Student: On bacterial acyl carrier protein, our target, this site mixes exposed hydrophobic side chains with charged ones. How can an antibody cover the greasy patches without burying charges unpaired?

The target sequence is: MTEEMIRKVLERNGRLLTPATELAADADLYRAGLSSQASVSVMLALEESFDIEFPDQLLRKSTFASIDAIRAALTELGVE

The starting Fv is: VH: EVQLVQSGAEVKKPGASVKVSCKASGYTFTDYLMHWVRQAPGQGLEWIGGIIAWAGYAFYRRKFQGRVTMTADTSTSTVYMELSSLRSEDTAVYYCARTLLPSEKGLDYWGQGTLVTVSS VL: DVQVTQSPSSLSASVGDRVTITCRSSQSVTGKAGKNQLSWYLHKPGKAPQLLIYEVSNRASGVPDRFSGSGSGTDFTLTISSLQPEDFATYYCQQNQIRLITFGQGTKVEIK

Here is the predicted structure of the unmutated complex.
Amino acid sequence: MTEEMIRKVLERNGRLLTPATELAADADLYRAGLSSQASVSVMLALEESFDIEFPDQLLRKSTFASIDAIRAALTELGVE
Amino acid sequence: EVQLVQSGAEVKKPGASVKVSCKASGYTFTDYLMHWVRQAPGQGLEWIGGIIAWAGYAFYRRKFQGRVTMTADTSTSTVYMELSSLRSEDTAVYYCARTLLPSEKGLDYWGQGTLVTVSS
Amino acid sequence: DVQVTQSPSSLSASVGDRVTITCRSSQSVTGKAGKNQLSWYLHKPGKAPQLLIYEVSNRASGVPDRFSGSGSGTDFTLTISSLQPEDFATYYCQQNQIRLITFGQGTKVEIK
Repeated sequence: MTEEMIRKVLERNGRLLTPATELAADADLYRAGLSSQASVSVMLALEESFDIEFPDQLLRKSTFASIDAIRAALTELGVE
Repeated sequence: EVQLVQSGAEVKKPGASVKVSCKASGYTFTDYLMHWVRQAPGQGLEWIGGIIAWAGYAFYRRKFQGRVTMTADTSTSTVYMELSSLRSEDTAVYYCARTLLPSEKGLDYWGQGTLVTVSS
Repeated sequence: DVQVTQSPSSLSASVGDRVTITCRSSQSVTGKAGKNQLSWYLHKPGKAPQLLIYEVSNRASGVPDRFSGSGSGTDFTLTISSLQPEDFATYYCQQNQIRLITFGQGTKVEIK
């Protein structure tokens, strides 16, 4: 459920070279085409979709490096 | 060692713009945020906004929305703050500040400050 | 729209005095990660602000143990147990909400 939602956000906002449904959870999203600008769009869409706000400590580039990294950040914020 | 080195003092006329730089060293620039805080003479500290350095995404206090632009140049590890349509009440010392290490909260490293004077 | 109010605005004290400064926030400072996002700073003219306390009660590196912070919810306190000559300064509390930093108006501690 959480991973499905993450993939949906990535598909809608990430402008990735590969469909988000085909990416491994540990795949490097930046190598898959996630730009800095698209990363911001993904961040904002995650905040809206999960009704959360990323604190400063989670606004690091590494937080958005993979589906696994995004899920770990959401878990830290109490999502699941 | 962490250092934040700001550009020098500026004297501007009302209606002009000013751009202050903040060059960071001693840490991984792209892993953290940079904030800007000012202090007008006889006044307290006032947060202006911040920028996610790696993403180039800025967020501003509502009061400054529309007059401030923050940018980052990751190749030089430098953040810029530009304030336009200057007024006399914009006379202040402007600081850049960041958080060192994820376990440390608050603004623990500050630039030396940049005095901006707005006078006719 | 978070407001942070310090009390008092100023005080006069002598070396060795116990000093207490309070900070009230219009909203709880408990962030979504479950941590309080309240800090205290010391500021002297001509110098950059210095972080004293973060996350309500943790002293920043190099800060003497005469400085302590406490509080919860909306009410917070900075205590200086025995004021030293170098402690005459203006003190600020600071709340950090998501992408919003708010400082209190400051408390000036002056020599009596």

Tutor: We can compare each swap with the parent sequence, the best design so far. All structures and outcomes here are computed predictions, not measurements. Numbering is sequential along each chain; antibody residues are marked heavy or light, and the rest are the target's.

Student: In the first trial, does the binder attach better after heavy D31Y and heavy K105R?

Tutor: No, it is predicted to attach less well. Heavy Asp31 only grazes Arg60, and heavy Lys105 has no steady partner. The variant cannot be placed reliably, so contacts don't explain the loss.

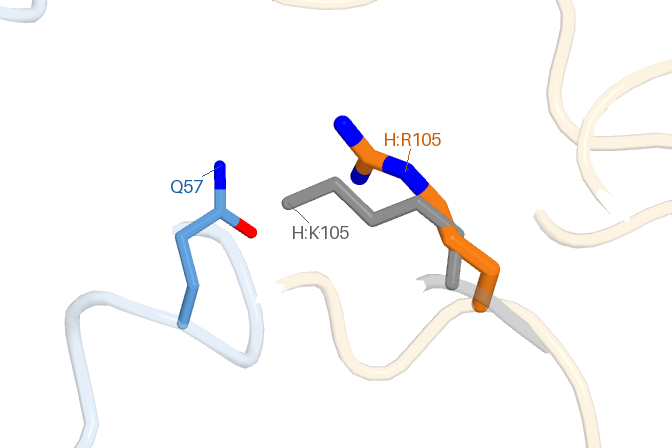
Heavy K105R near target Gln57, with the old side chain gray, the new one orange and the target blue. These views use one predicted model apiece and draw its polar contacts as dashes; the text counts only contacts that most of the models share.

Student: Is heavy W54R beneficial, detrimental or neutral?

Tutor: Strongly detrimental, by prediction. Heavy Trp54, in CDR-H2, lies against Ser39, Arg60, Lys61 and Phe64, and hydrogen-bonds to the Leu59 backbone. With arginine the pose is uncertain; it probably sacrifices the ring's broad packing while bringing positive charge beside basic residues.

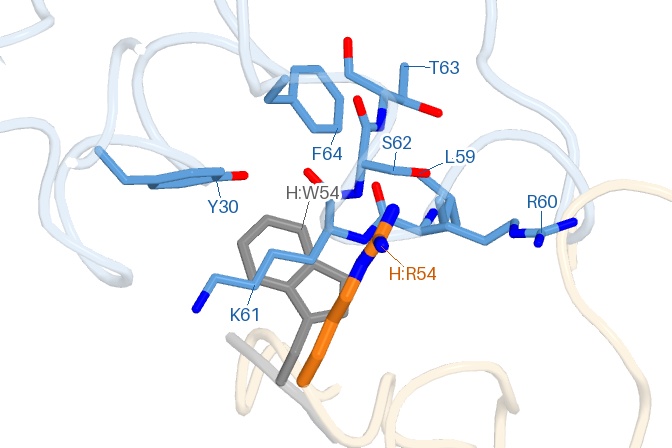
Heavy W54R laid onto the parent's pose, with target Leu59, Arg60, Lys61 and Phe64.

Student: Is complex formation favoured or disfavoured by light R99A?

Tutor: Heavily disfavoured in the model. Light Arg99, in CDR-L3, forms a salt bridge with Glu47. Alanine has neither the reach nor the charge for that, and no dependable arrangement emerges.

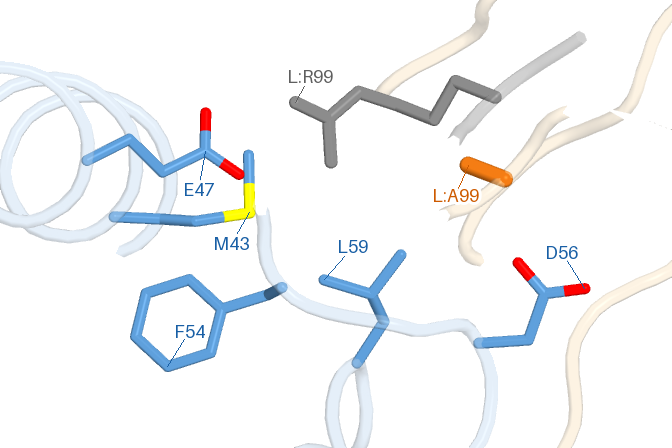
Light R99A with target Glu47, Phe54 and Asp56.

Student: Is heavy I52R neutral for binding?

Tutor: No, it's predicted to be very detrimental. Heavy Ile52, in CDR-H2, rests against Leu59. The variant's placement is unclear, but a long, charged side chain probably suits that hydrophobic contact poorly.

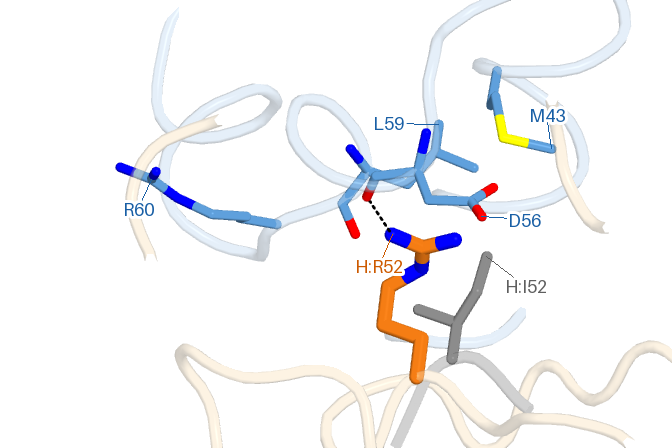
Heavy I52R with target Met43, Asp56, Leu59 and Arg60.

Student: Would light A33Y help or hurt the interaction?

Tutor: Help, the prediction says, so it enters the parent sequence. Light Ala33, in CDR-L1, makes no lasting contact. Tyrosine reaches the target's Ile52, Glu53 and Leu77 and hydrogen-bonds to the Glu53 backbone, apparently widening the interface.

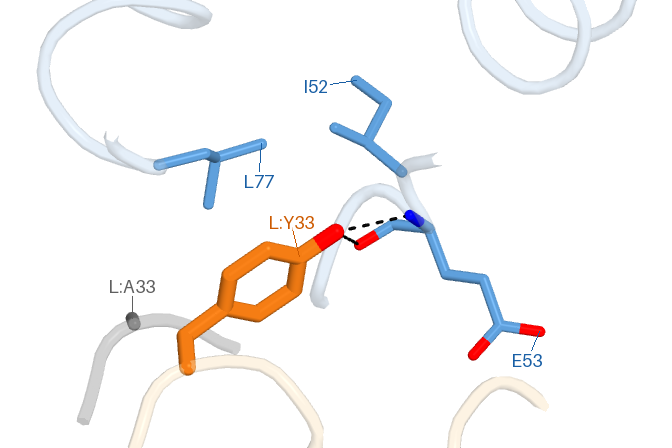
Light A33Y with target Ile52, Glu53 and Leu77.

Student: Give me a call on heavy S103I: keep, cut or indifferent?

Tutor: Indifferent; predicted binding is about flat, and the parent sequence stays. Heavy Ser103, in CDR-H3, just brushes Gln57, and isoleucine finds no stable partner, so little seems at stake.

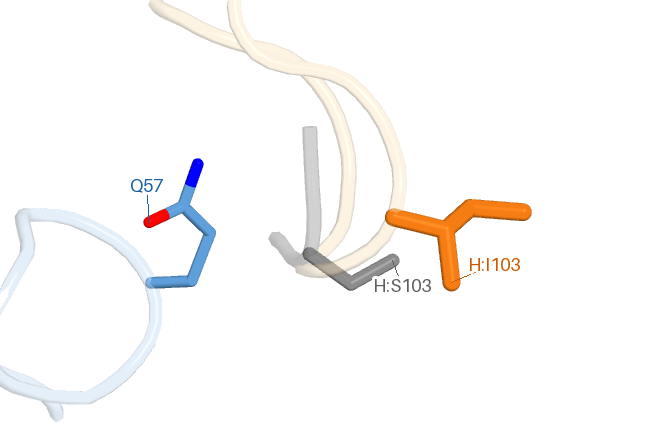
Heavy S103I with target Gln57.

Student: Does the binder attach better with heavy L33I and heavy A55S together?

Tutor: Yes, modelled attachment improves, and both carry forward. In CDR-H1, heavy Ile33 keeps leucine's contact with Asp56 but loses Leu59. Heavy Ser55 skims Ser36 and Val40, as alanine does, plus Ser39. Meanwhile light Tyr33 gains Pro55, Gln57 and Leu58. The benefit may come from that resettling, and neither swap can take sole credit.

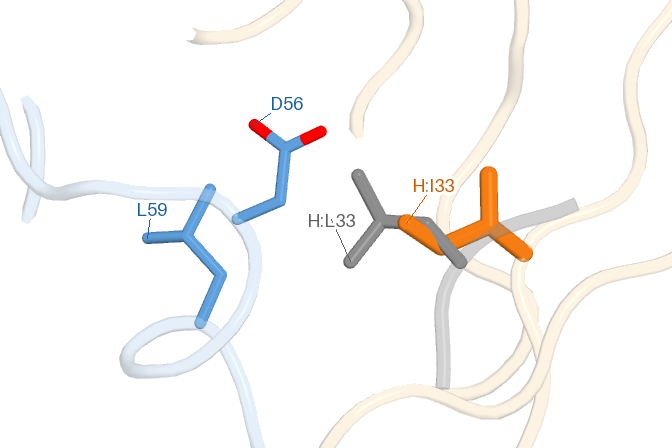
Heavy L33I with target Asp56 and Leu59.

Student: Which label fits light V29P with light Y33A: beneficial, detrimental or neutral?

Tutor: Detrimental, as computed. Light Tyr33 now meets Pro55, Gln57 and Leu58 and hydrogen-bonds to Glu76, whereas alanine scarcely reaches Gln57. That is a likely cause, although proline could also alter the loop from light position 29, which stays clear of the target.

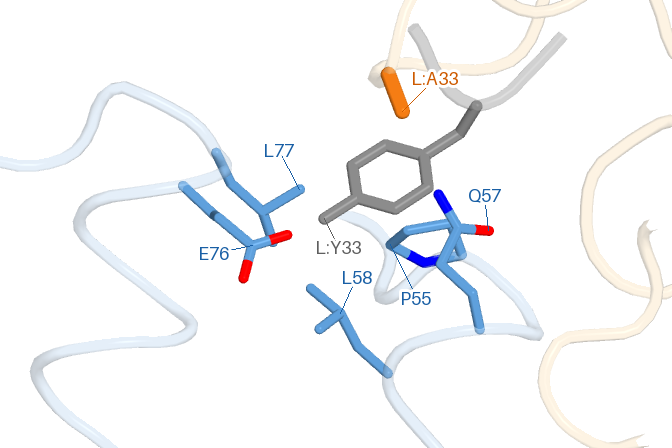
Light Y33A with target Pro55, Gln57, Leu58 and Glu76.

Student: Does heavy Y57W favour or disfavour the complex?

Tutor: It strongly disfavours it in the prediction. Heavy Tyr57, in CDR-H2, covers hydrophobic Val40, Met43 and Leu44. Tryptophan keeps these and adds Leu59, while heavy Leu101 gains Arg60. But light Tyr33 loses Gln57, Leu58 and its Glu76 hydrogen bond, so the larger ring may disturb the fit elsewhere.

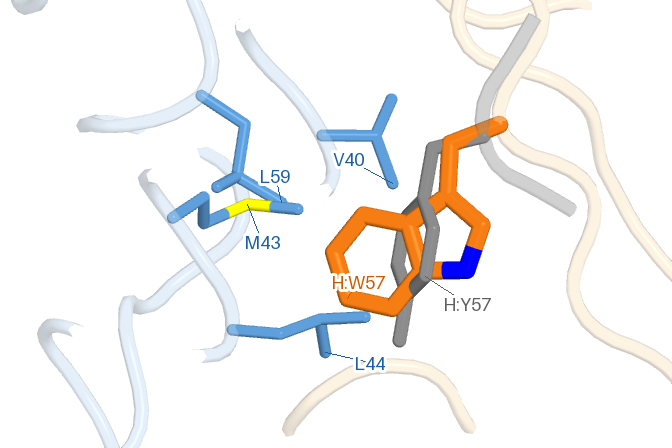
Heavy Y57W with target Val40, Met43, Leu44 and Leu59.

Student: Is heavy V in that spot, Y57V, a neutral change?

Tutor: No, computed binding is far worse, with no trustworthy pose. Valine is hydrophobic but probably too short to span Val40, Met43 and Leu44. Together with tryptophan, it suggests that this patch selects for size and shape.

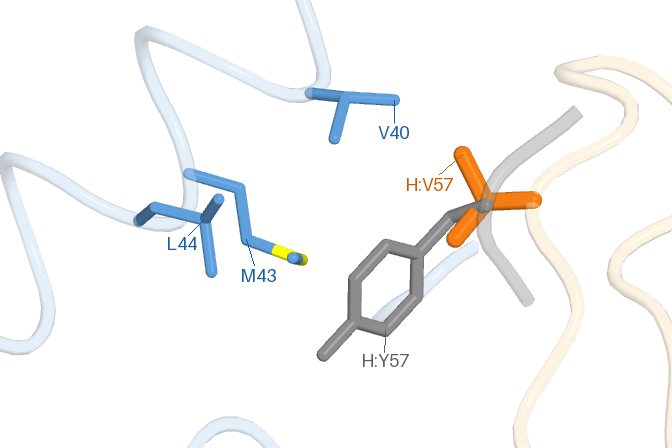
Heavy Y57V with target Val40, Met43 and Leu44.

Student: Would heavy W54E plus light I98H help or hurt?

Tutor: Hurt badly, in the model. Glutamate might seem to complement Arg60 and Lys61, yet it hardly meets them and loses tryptophan's packing and hydrogen bonds. Light His98 retains isoleucine's Glu53 contact but drops Pro55. The binder shifts, gaining some heavy-chain contacts while light Tyr33 loses Gln57, Leu58 and Glu76. Either swap could contribute.

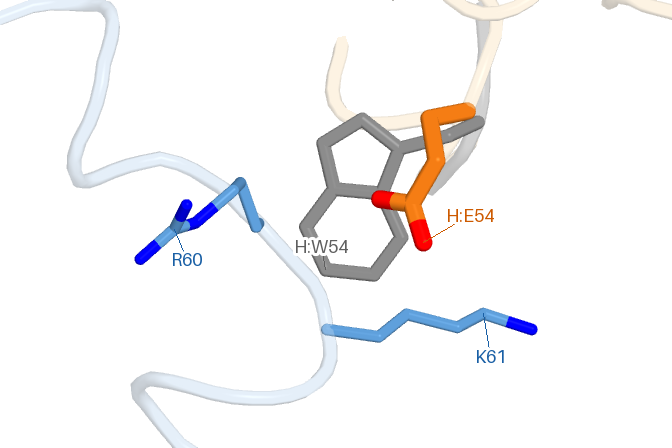
Heavy W54E with target Arg60 and Lys61, the old binder laid onto the new pose.

Student: Heavy P102D with light R99Y: keep, cut or indifferent?

Tutor: Cut; predicted binding falls sharply, and the pose is unresolved. In the parent sequence, light Arg99 pairs with Glu47, hydrogen-bonds with Phe54 and Asp56, and touches Leu59, while heavy Pro102 only skirts Gln57 and Arg60. Tyrosine cannot replace the salt bridge, though aspartate may cost something too.

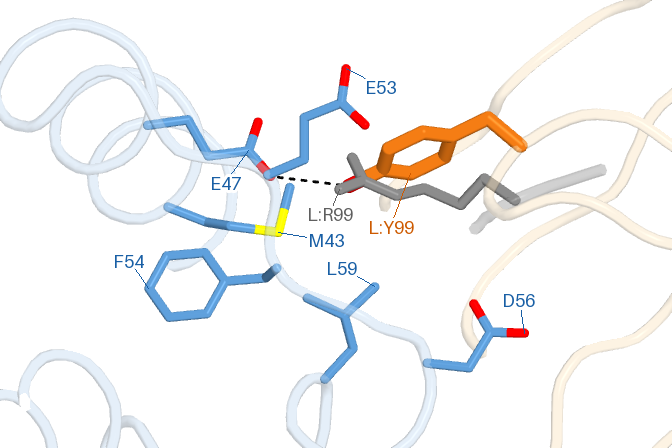
Light R99Y with target Glu47, Phe54, Asp56 and Leu59.

Student: After heavy E104P, does the binder attach better than before?

Tutor: Yes, it is expected to, and the parent sequence takes the swap. Both residues lean on Gln57, but with proline, neighbouring heavy Leu101 and heavy Pro102 settle against Arg60. Proline restricts the backbone, which may hold CDR-H3 in a suitable shape.

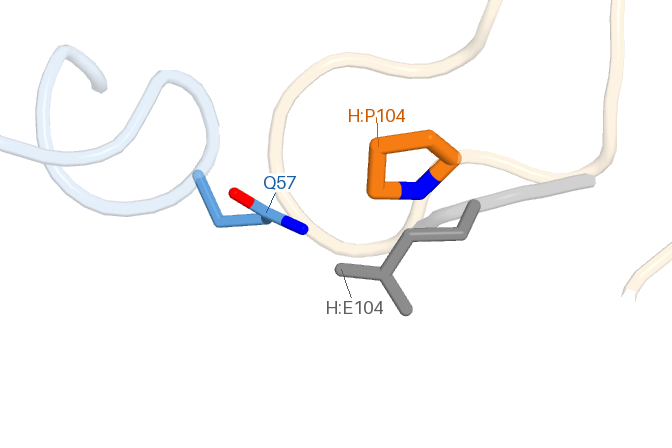
Heavy E104P with target Gln57.

Student: Choose a label for heavy L101I with heavy P104R: beneficial, detrimental or neutral.

Tutor: Detrimental, by prediction. Heavy Ile101 preserves leucine's contacts with Leu59 and Arg60. Heavy Arg104, however, only grazes Gln57, and heavy Pro102 loses Arg60. A looser loop is plausible, but the swaps aren't separated.

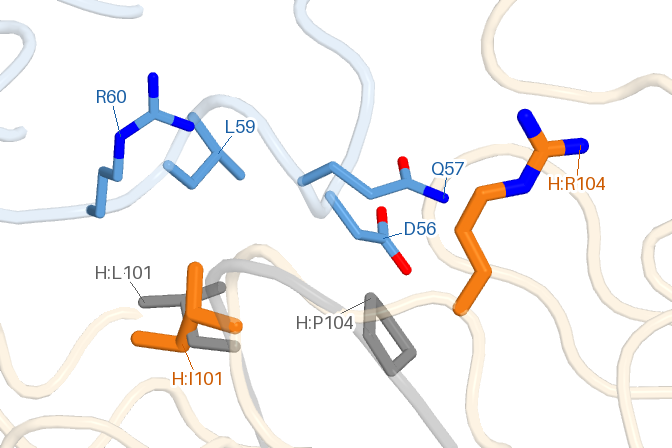
Heavy L101I and P104R with target Gln57, Leu59 and Arg60.

Student: Is complex formation favoured by heavy P104T?

Tutor: It is greatly disfavoured, as modelled. Threonine keeps only a faint touch on Gln57, which heavy Pro102 now contacts. These small changes hardly explain so large a drop, but since threonine is also uncharged, proline's advantage probably goes beyond removing glutamate's charge.

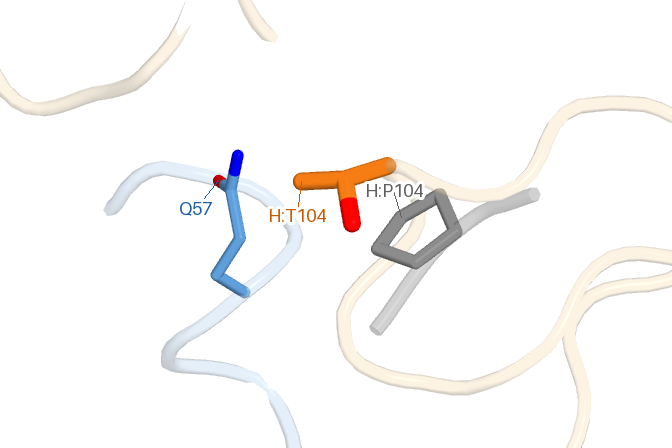
Heavy P104T with target Gln57.

Student: Is heavy W54I neutral as far as binding goes?

Tutor: No, it's computed to be highly detrimental, leaving no reliable placement. Heavy Trp54 here touches Tyr30 as well as its earlier partners. Isoleucine lacks both the flat ring and the NH that bonds to the Leu59 backbone, so hydrophobicity alone seems insufficient.

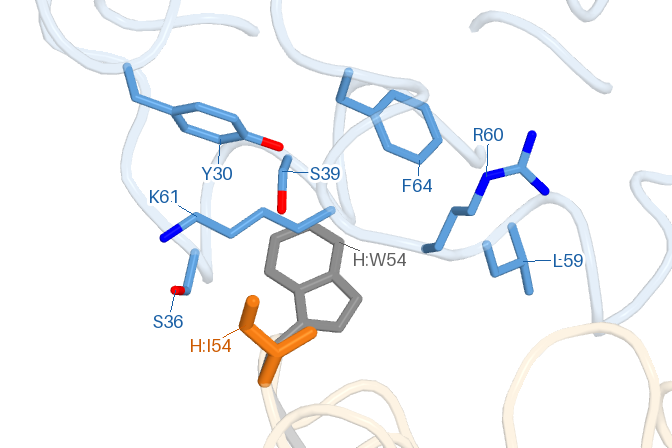
Heavy W54I laid onto the parent's pose, with target Tyr30, Ser39, Leu59 and Phe64.

Student: Would heavy P102A help or hurt?

Tutor: Help, according to the prediction, and it is kept. Proline sits against Arg60, while alanine only brushes Arg60 and Gln57. Light Tyr33 gains packing with Glu76, and heavy Trp54 loses Tyr30. The contacts offer no clear explanation.

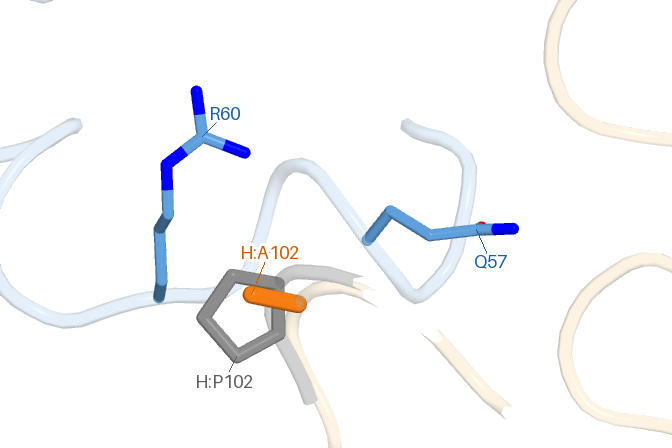
Heavy P102A with target Gln57 and Arg60.

Student: Which design is best overall?

Tutor: The one carrying light A33Y and heavy L33I, A55S, P102A and E104P. It ranks far above the start, with a confidently predicted interface.

Its sequence is: VH: EVQLVQSGAEVKKPGASVKVSCKASGYTFTDYIMHWVRQAPGQGLEWIGGIIAWSGYAFYRRKFQGRVTMTADTSTSTVYMELSSLRSEDTAVYYCARTLLASPKGLDYWGQGTLVTVSS VL: DVQVTQSPSSLSASVGDRVTITCRSSQSVTGKYGKNQLSWYLHKPGKAPQLLIYEVSNRASGVPDRFSGSGSGTDFTLTISSLQPEDFATYYCQQNQIRLITFGQGTKVEIK

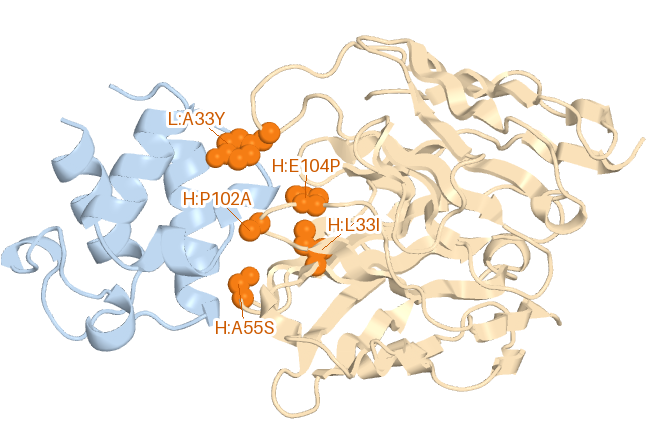
The final complex, with the target pale blue, the binder pale orange and side chains that differ from the start as orange spheres.

Student: So what does this target want from a binder?

Tutor: The predictions favour closely fitted side chains in CDR-H2: heavy Trp54 against Arg60, Lys61 and Phe64, heavy Tyr57 across Val40, Met43 and Leu44, and nonpolar heavy Ile52 on Leu59.

They favour positive partners for the acids, with light Arg99 pairing with Glu47 and Asp56, and light Lys32, never varied, with Glu76. Light Tyr33 adds a ring and hydrogen bonds around Gln57 and Glu76, while light Ile98 covers Glu53 through Pro55. In CDR-H3, they prefer heavy Pro104 and a small heavy Ala102.

They argue against putting charge at heavy 52 or 54, resizing the rings at heavy 54 or 57, and giving up light Arg99 or heavy Pro104. Judge each swap across the whole interface, because a contact gained locally can come with losses on the other chain.